# Substitutions in a nanobody directed at methylated-DNA--[protein]-cysteine S-methyltransferase

The surface covered by the nanobody comprised one face of a helix and two neighbouring loops of the target, the DNA repair protein methylated-DNA--[protein]-cysteine S-methyltransferase. All structures and binding effects described here, however plausible, were computed rather than measured.

Target sequence: MNFHEKCYDLLKKIPKGKVTSYKEIANALGTKAYRAVGTAMNKNPNPVEVPCHRVVKTDGSLGGYAYGDIKKIALLKEEGIKVKDGKIVNFEAILHHFS

Starting nanobody sequence: QVQLQESGGGLVMTGGSLRLSCAVSGRTSSIYDMAWFRQAPGKEREFVSGMWLPADFTYSADSVKDRFTISRDKTKNTVYLQMNSLKPEDTAVYYCAASRKILIYLGYDPEEYDYWGQGTQVTVSS

Predicted starting complex, target first:
């Protein structure tokens, strides 16, 4: 599998109602290529089904989304995730770790 | 391809209500953004209400947000516009629109939509 496909396989493991970070994905892949993870998120060929909207920054801030912050927030809220001032509420409690 | 068919238009008195329907057929699994637009005689088509389907996220023009509600029935592949407290200035042809791609922001611009219905006339009399 190529790097992007490895990213997307990890995304599929993130439970509804949870988030992860670019750092968690990179660490799970044994790399520090955080920008490459971000690029894979932006090029996701199956948005929503492959949940790149569940990936946020290490400090719990939303980061980017290929379709804009409003749509990212809407997907997260539909999943029961609260967002305030561009940050995940209760971030540490809902952070998904792969290992 | 995707086909859109509006229904539910007609003549109604000021203060009345109508519910418009937009039946969606064809390859519906690739539709992410939908909206209602309207066009009064001599005016440009204007945005009324829209929906980001994956999250059932709705948004409306300020002029109608207290009176009109967009919704959908996933089992019937149908999007609705509930119009309450109708005014003569709501008189227009109402169009349903759909986009095959996810719009980067909200879908206010009619040029971003790939598919359009034929329209349904709404006439609000005093």
């Amino acid at each position: 599998m190529n790097f992007h496909e490895k990213c997307y396989d990890l995304l599929k493991k993130i439970p509804k109602g949870k988030v992860t970070s670019y750092k968690e994905i990179a660490n799970a892949l044994g790399t520090k290529a955080y920008r490459a993870v971000g690029t894979a998120m932006n090029k996701n060929p199956n948005p929503v089904e492959v949940p790149c909207h569940r990936v946020v920054k290490t400090d719990g801030s939303l980061g980017g989304y290929a379709y804009g912050d409003i749509k990212k927030i809407a997907l997260l809220k539909e999943e029961g995730i609260k967002v305030k001032d561009g940050k995940i509420v209760n971030f540490e409690a809902i952070l998904h770790h792969f290992s | 391809q995707v086909q859109l068919q509006e229904s539910g238009g007609g003549l109604v008195m000021t203060g009345g209500s109508l519910r418009l329907s937009c039946a969606v057929s064809g390859r519906t699994s690739s539709i992410y953004d939908m909206a209602w637009f309207r066009q009064a005689p001599g005016k440009e088509r204007e945005f009324v209400s829209g929906m980001w389907l994956p999250a059932d996220f709705t948004y409306s023009a300020d002029s109608v947000k207290d009176r009109f509600t967009i919704s959908r029935d996933k089992t019937k592949n149908t999007v609705y516009l509930q119009m309450n407290s109708l005014k003569p200035e709501d008189t227009a042809v109402y169009y349903c629109a759909a986009s095959r791609k996810i719009l980067i922001y909200l879908g206010y611009d009619p040029e971003e939509y790939d598919y359009w219905g034929q329209g349904t006339q709404v006439t609000v009399s005093s």

Residues were numbered sequentially along each chain, without an antibody scheme. The target helix presented Ile70, Lys71, Ala74, Leu75 and Glu78, and the loops contributed Pro47, Val48 and Ala66 to Gly68. Target Lys71 formed a salt bridge with binder Asp33 in CDR1 and hydrogen bonds with the backbone of binder Leu103 and Tyr105 in CDR3. CDR2 covered target Val48 and the nonpolar face of the helix.

Each candidate was made from, and compared with, the parent sequence, meaning the best binder design up to that point.

## Phenylalanine in place of Trp52 and lysine in place of Ile104

For this double variant, predicted binding to the target improved. In CDR2, Trp52 had rested against target Val48, Lys71 and Leu75; the smaller phenylalanine kept the latter two contacts. In CDR3, Lys104 only grazed target Ala66 to Gly68, as isoleucine had. A compact ring may have fitted better, or lysine may have suited a peripheral site, but neither substitution was isolated. Both were carried forward.

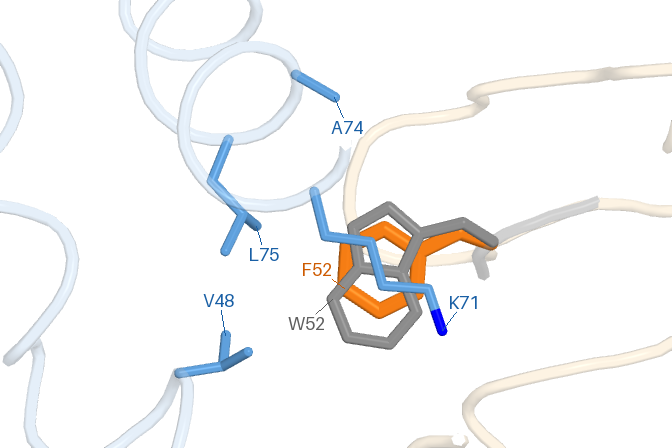
Phenylalanine (orange) in place of Trp52 (gray), with target Val48, Lys71, Ala74 and Leu75 (blue). In every panel, a dashed line is a polar contact in that particular model; the text counts only contacts that most of the models share.

## Aspartate in place of Phe52 and glutamine in place of Ile102

The computed verdict on this candidate was a severely impaired binder. Phe52 had contacted target Lys71 and Leu75, and Ile102 in CDR3 had contacted target Pro47, Tyr67 and Lys71. The variant could not be placed reliably. Polar groups probably suited these nonpolar contacts poorly, although their separate effects were unresolved.

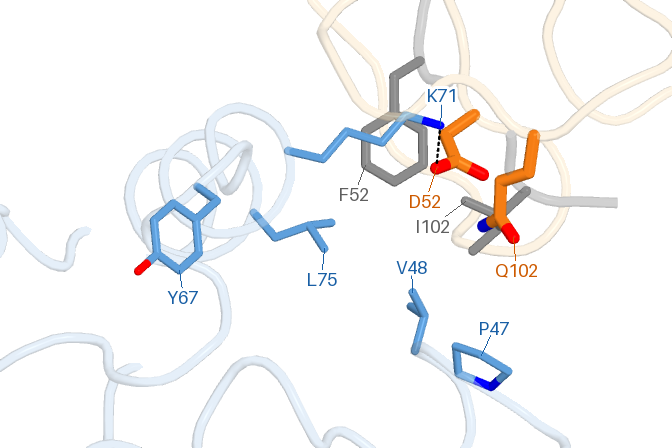
Aspartate in place of Phe52 and glutamine in place of Ile102, with target Pro47, Tyr67, Lys71 and Leu75.

## Phenylalanine in place of Leu106

Modelled engagement of the target by the Phe106 variant waned. Both side chains at this CDR3 position lay against target Ile70, so the contacts did not explain the decline. A rigid ring may have fitted there less comfortably.

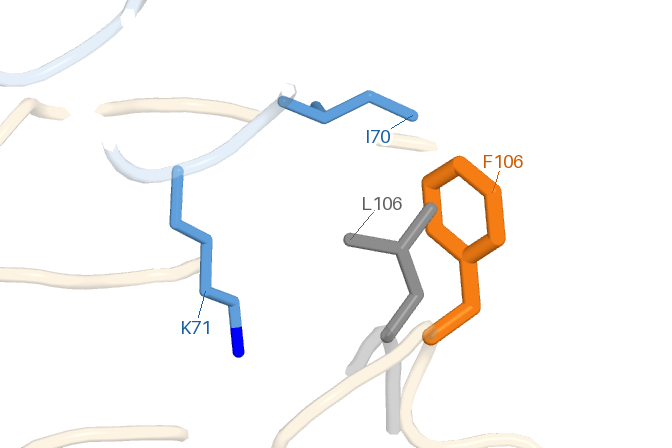
Phenylalanine in place of Leu106, with target Ile70 and Lys71.

## Methionine in place of Phe52

For the Met52 variant, predicted binding deteriorated sharply. No dependable binding arrangement emerged. Methionine is nonpolar but flexible, and perhaps could not reproduce the flat face that phenylalanine had offered to target Lys71 and Leu75.

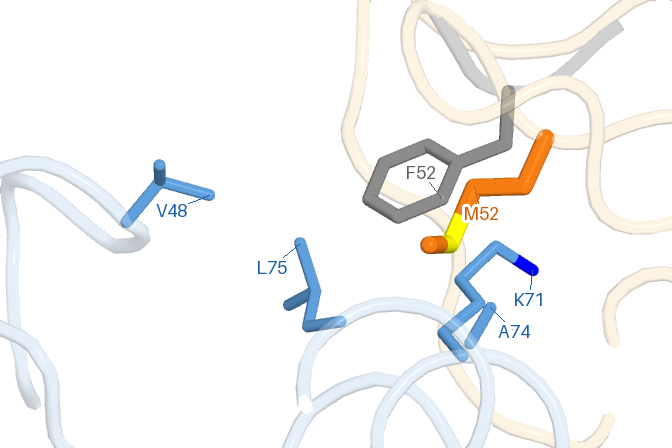
Methionine in place of Phe52, with target Val48, Lys71, Ala74 and Leu75.

## Tryptophan in place of Phe57

The prediction for the Trp57 candidate was an impaired binder. The larger CDR2 ring still covered target Ile70 and Ala74. However, binder Tyr105 lost its backbone hydrogen bond to target Lys71, and binder Leu106 lost contact with target Ile70, suggesting that the added bulk disturbed CDR3.

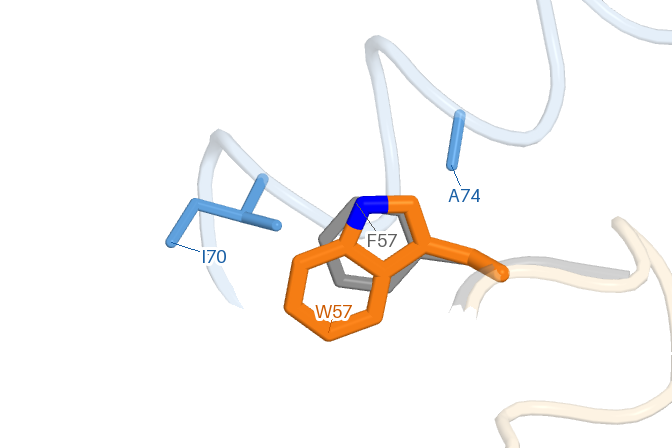
Tryptophan in place of Phe57, with target Ile70 and Ala74.

## Isoleucine in place of Phe52

Computed engagement by the Ile52 variant fell steeply. Its position on the target was uncertain. A branched aliphatic side chain apparently could not replace the ring against target Lys71 and Leu75, implying that hydrophobicity alone was insufficient.

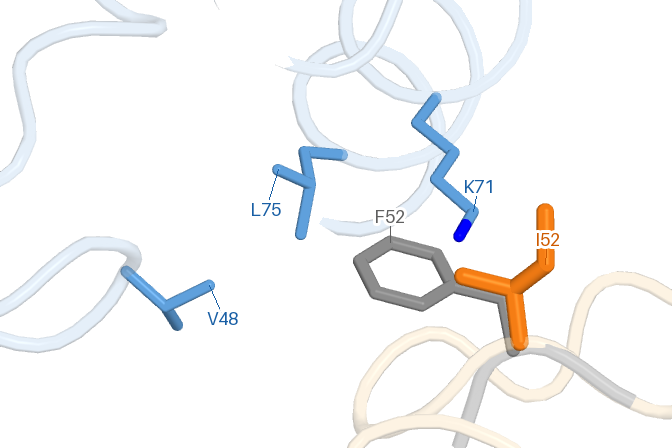
Isoleucine in place of Phe52, overlaid on the parent pose, with target Val48, Lys71 and Leu75.

## Lysine in place of Pro54

For the Lys54 variant, binding was predicted to deteriorate greatly. Lysine kept proline's contact with target Val48 and added a salt bridge to target Glu49. Binder Lys104 gained contact with target Tyr67, while binder Leu106 left target Ile70. Proline's restraint of the CDR2 backbone may have mattered more than the new charge pair.

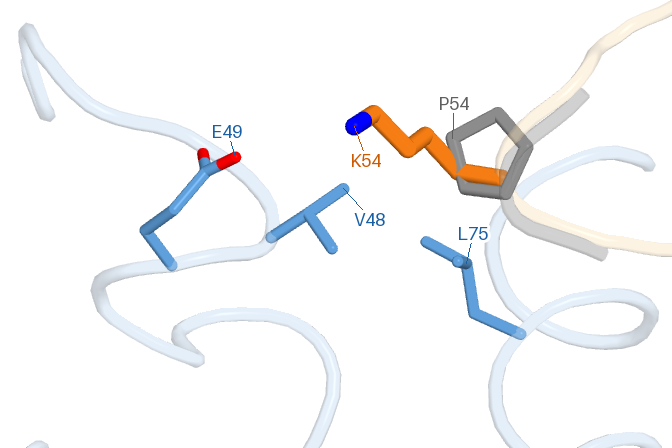
Lysine in place of Pro54, with target Val48, Glu49 and Leu75.

## Phenylalanine in place of Ala55 and threonine in place of Tyr105

This candidate was computed to be a much poorer binder. Ala55 in CDR2 had sat against target Ala74 and Leu75, and the Tyr105 backbone had bonded to target Lys71. The variant yielded no trustworthy pose. Crowding of the helix by phenylalanine was plausible, but could not be separated from any effect of threonine.

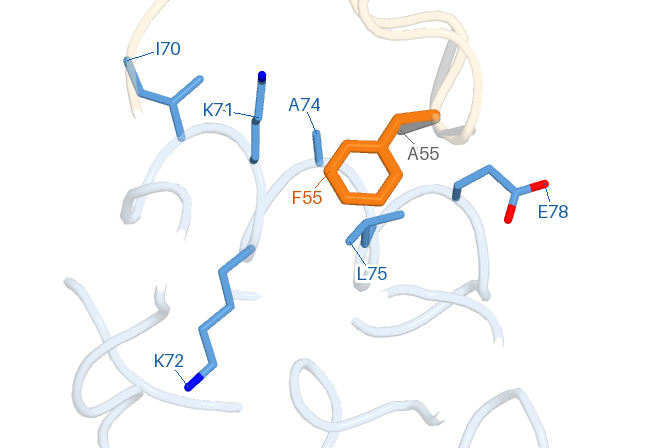
Phenylalanine in place of Ala55, overlaid on the parent pose, with target residues including Ala74, Leu75 and Glu78.

## Leucine in place of Ile102 and asparagine in place of Lys104

Predicted engagement by this double variant waned markedly. Leu102 retained the contacts with target Pro47, Tyr67 and Lys71, and Asn104, like lysine, merely brushed target Ala66 to Gly68. Binder Tyr32 gained a hydrogen bond to the backbone of target Pro47. These contacts neither explained the loss nor identified the substitution responsible.

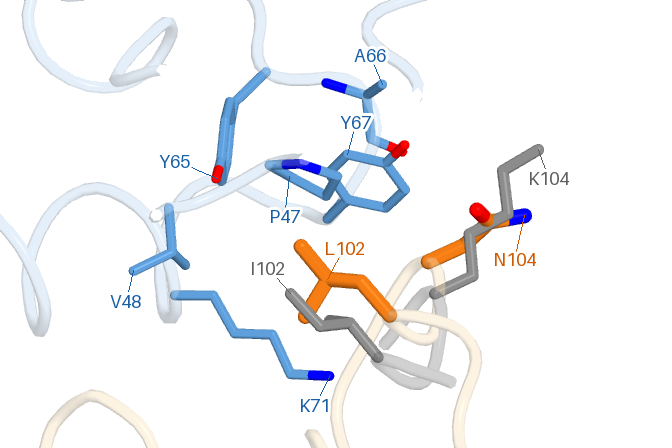
Leucine in place of Ile102 and asparagine in place of Lys104, with target Pro47, Ala66, Tyr67 and Lys71.

## Valine in place of Tyr32

For the Val32 variant, modelled binding deteriorated severely. Tyr32 in CDR1 had lightly touched target Pro47, whereas valine made no lasting target contact. Binder Asp56 also came close to target Glu78. Tyrosine may have helped orient the binder, with its removal bringing these like charges together.

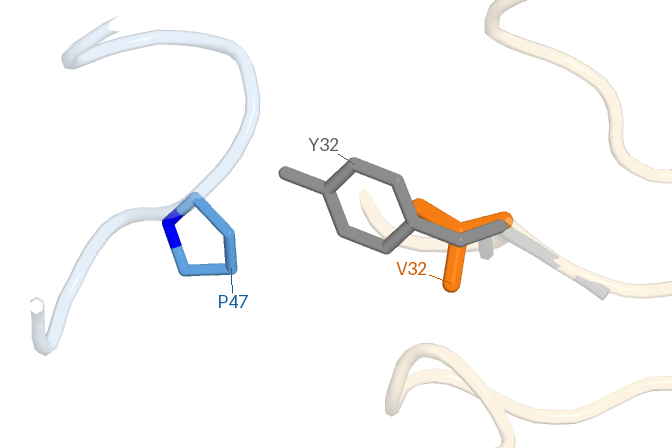
Valine in place of Tyr32, with target Pro47.

## Valine in place of Pro54 and glycine in place of Ile102

The predicted verdict on this pair was a greatly impaired binder. Pro54 had met target Val48, and Ile102 had met target Pro47, Tyr67 and Lys71, but the variant had no reliable placement. Both substitutions could have loosened their loops, and glycine also removed a packing side chain; their shares of the loss were unknown.

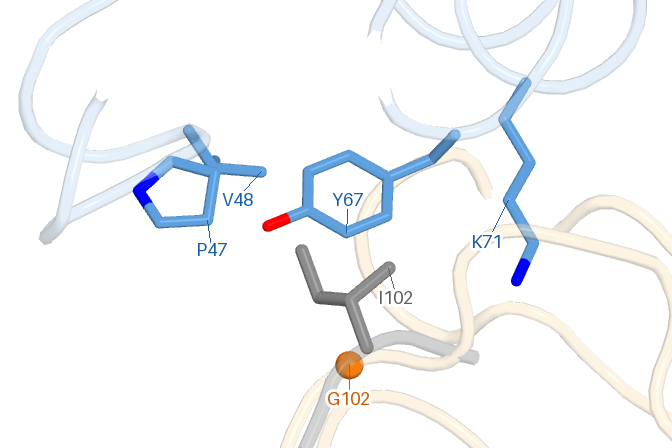
Glycine in place of Ile102, overlaid on the parent pose, with target Pro47, Val48, Tyr67 and Lys71.

## Asparagine in place of Tyr105

Modelled engagement of the target by the Asn105 variant intensified. This CDR3 residue kept its backbone hydrogen bond to target Lys71 and gained a backbone-to-backbone bond with target Tyr67, against which binder Lys104 now settled. Because the new bond involved main-chain atoms, the smaller side chain probably acted indirectly, letting the two loops align. Asn105 joined the parent sequence.

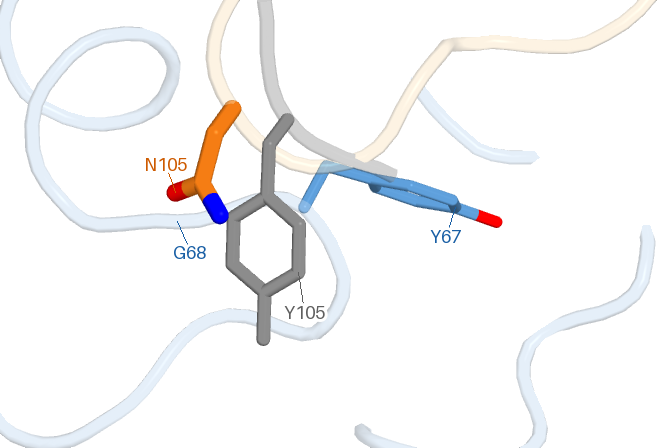
Asparagine in place of Tyr105, with target Tyr67 and Gly68.

## Tyrosine in place of Phe52

For the Tyr52 variant, computed binding deteriorated sharply relative to the new parent sequence. The ring still contacted target Lys71 and Leu75, so no lost contact accounted for the result. The added hydroxyl may have been crowded or costly to bury.

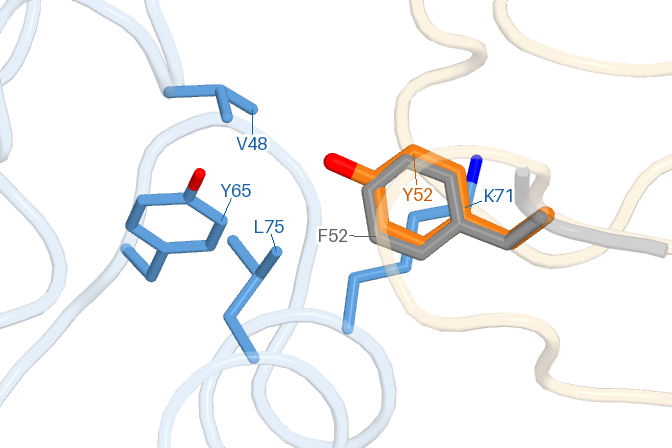
Tyrosine in place of Phe52, with target Val48, Tyr65, Lys71 and Leu75.

## Aspartate in place of Leu103

The Asp103 candidate was predicted to be a far weaker binder. Its backbone still bonded to target Lys71, and binder Tyr32 gained a hydrogen bond to the target Pro47 backbone, but binder Asn105 lost its bond with target Tyr67. Leucine may have supported a CDR3 shape that a charged side chain could not maintain.

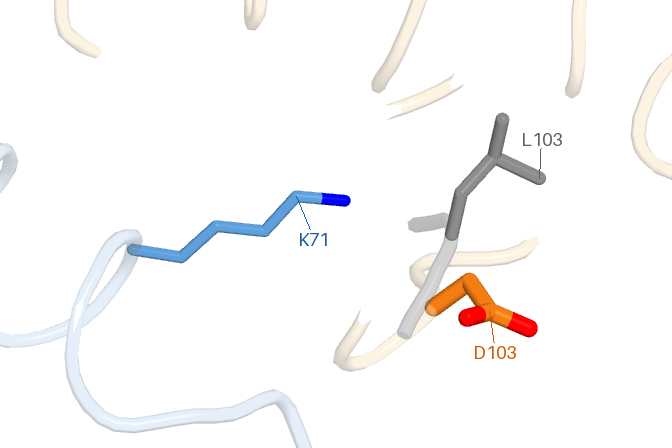
Aspartate in place of Leu103, with target Lys71.

## Tryptophan in place of Ile102

Predicted engagement by the Trp102 variant dropped steeply. Tryptophan kept isoleucine's contacts, reached target Val48 and hydrogen-bonded to the backbone of target Tyr67. However, that tyrosine lost both its contact with binder Lys104 and its bond with binder Asn105. The large ring seemingly gained its contacts at the expense of neighbouring CDR3 residues.

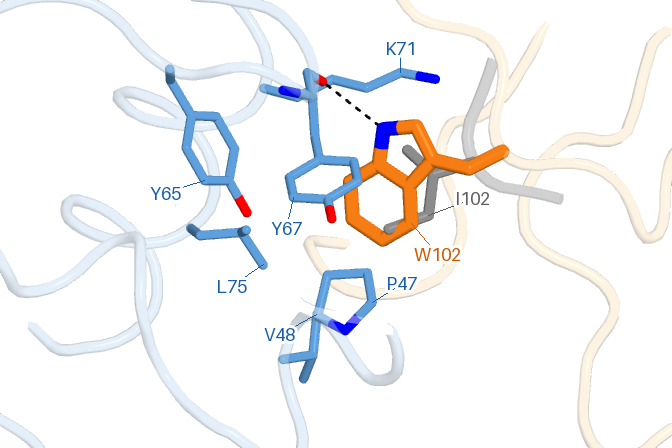
Tryptophan in place of Ile102, with target Pro47, Val48, Tyr67 and Lys71.

## Tyrosine in place of Ile102

For the Tyr102 variant, expected binding deteriorated greatly. Tyrosine contacted target Pro47 but no longer target Tyr67 or Lys71. Binder Asn105 lost its bond with target Tyr67, although binder Tyr32 gained one to the target Pro47 backbone. This site again appeared ill suited to a bulky ring.

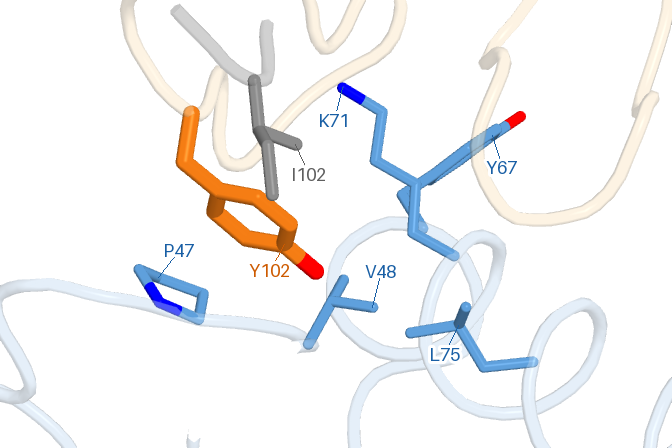
Tyrosine in place of Ile102, with target Pro47, Val48, Tyr67 and Lys71.

## The final design and the preferences of the target

The best design carried phenylalanine in place of Trp52, lysine in place of Ile104 and asparagine in place of Tyr105. It was predicted to bind far better than the starting nanobody, and its interface was modelled with confidence.

Final sequence: QVQLQESGGGLVMTGGSLRLSCAVSGRTSSIYDMAWFRQAPGKEREFVSGMFLPADFTYSADSVKDRFTISRDKTKNTVYLQMNSLKPEDTAVYYCAASRKILKNLGYDPEEYDYWGQGTQVTVSS

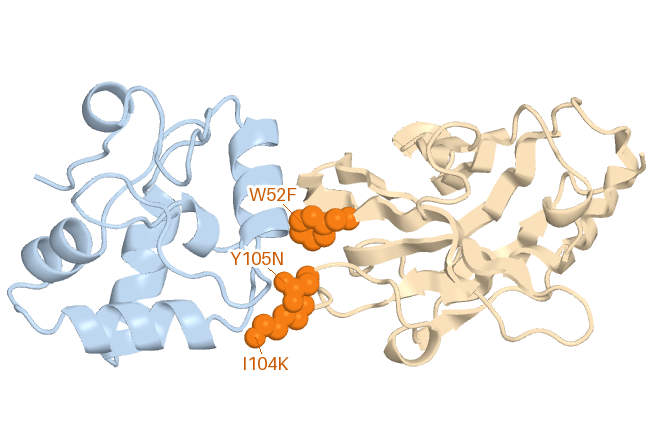
The final complex, with the target in pale blue, the binder in pale orange and the substituted side chains as orange spheres.

The predictions favoured a binder that surrounded target Lys71, meeting its charge with Asp33, bonding to it through the backbone at positions 103 and 105, and flanking it with Phe52 and Ile102. Position 52 fared best with a plain phenyl ring, and position 102 with compact, branched isoleucine. Around this centre, the preferred design kept rigid Pro54 on target Val48, small Ala55 on target Ala74 and Leu75, and Phe57 and Leu106 on target Ile70. Small, polar Asn105 accompanied backbone pairing with target Tyr67, while binder Tyr32 and Leu103 appeared worth keeping despite little side-chain contact.

The predictions disfavoured aliphatic or hydroxyl-bearing replacements at binder position 52, bulkier rings at 57, 102 and 106, lysine at 54 and aspartate at 103. An added salt bridge or hydrogen bond brought no net predicted benefit when existing CDR3 contacts were lost with it.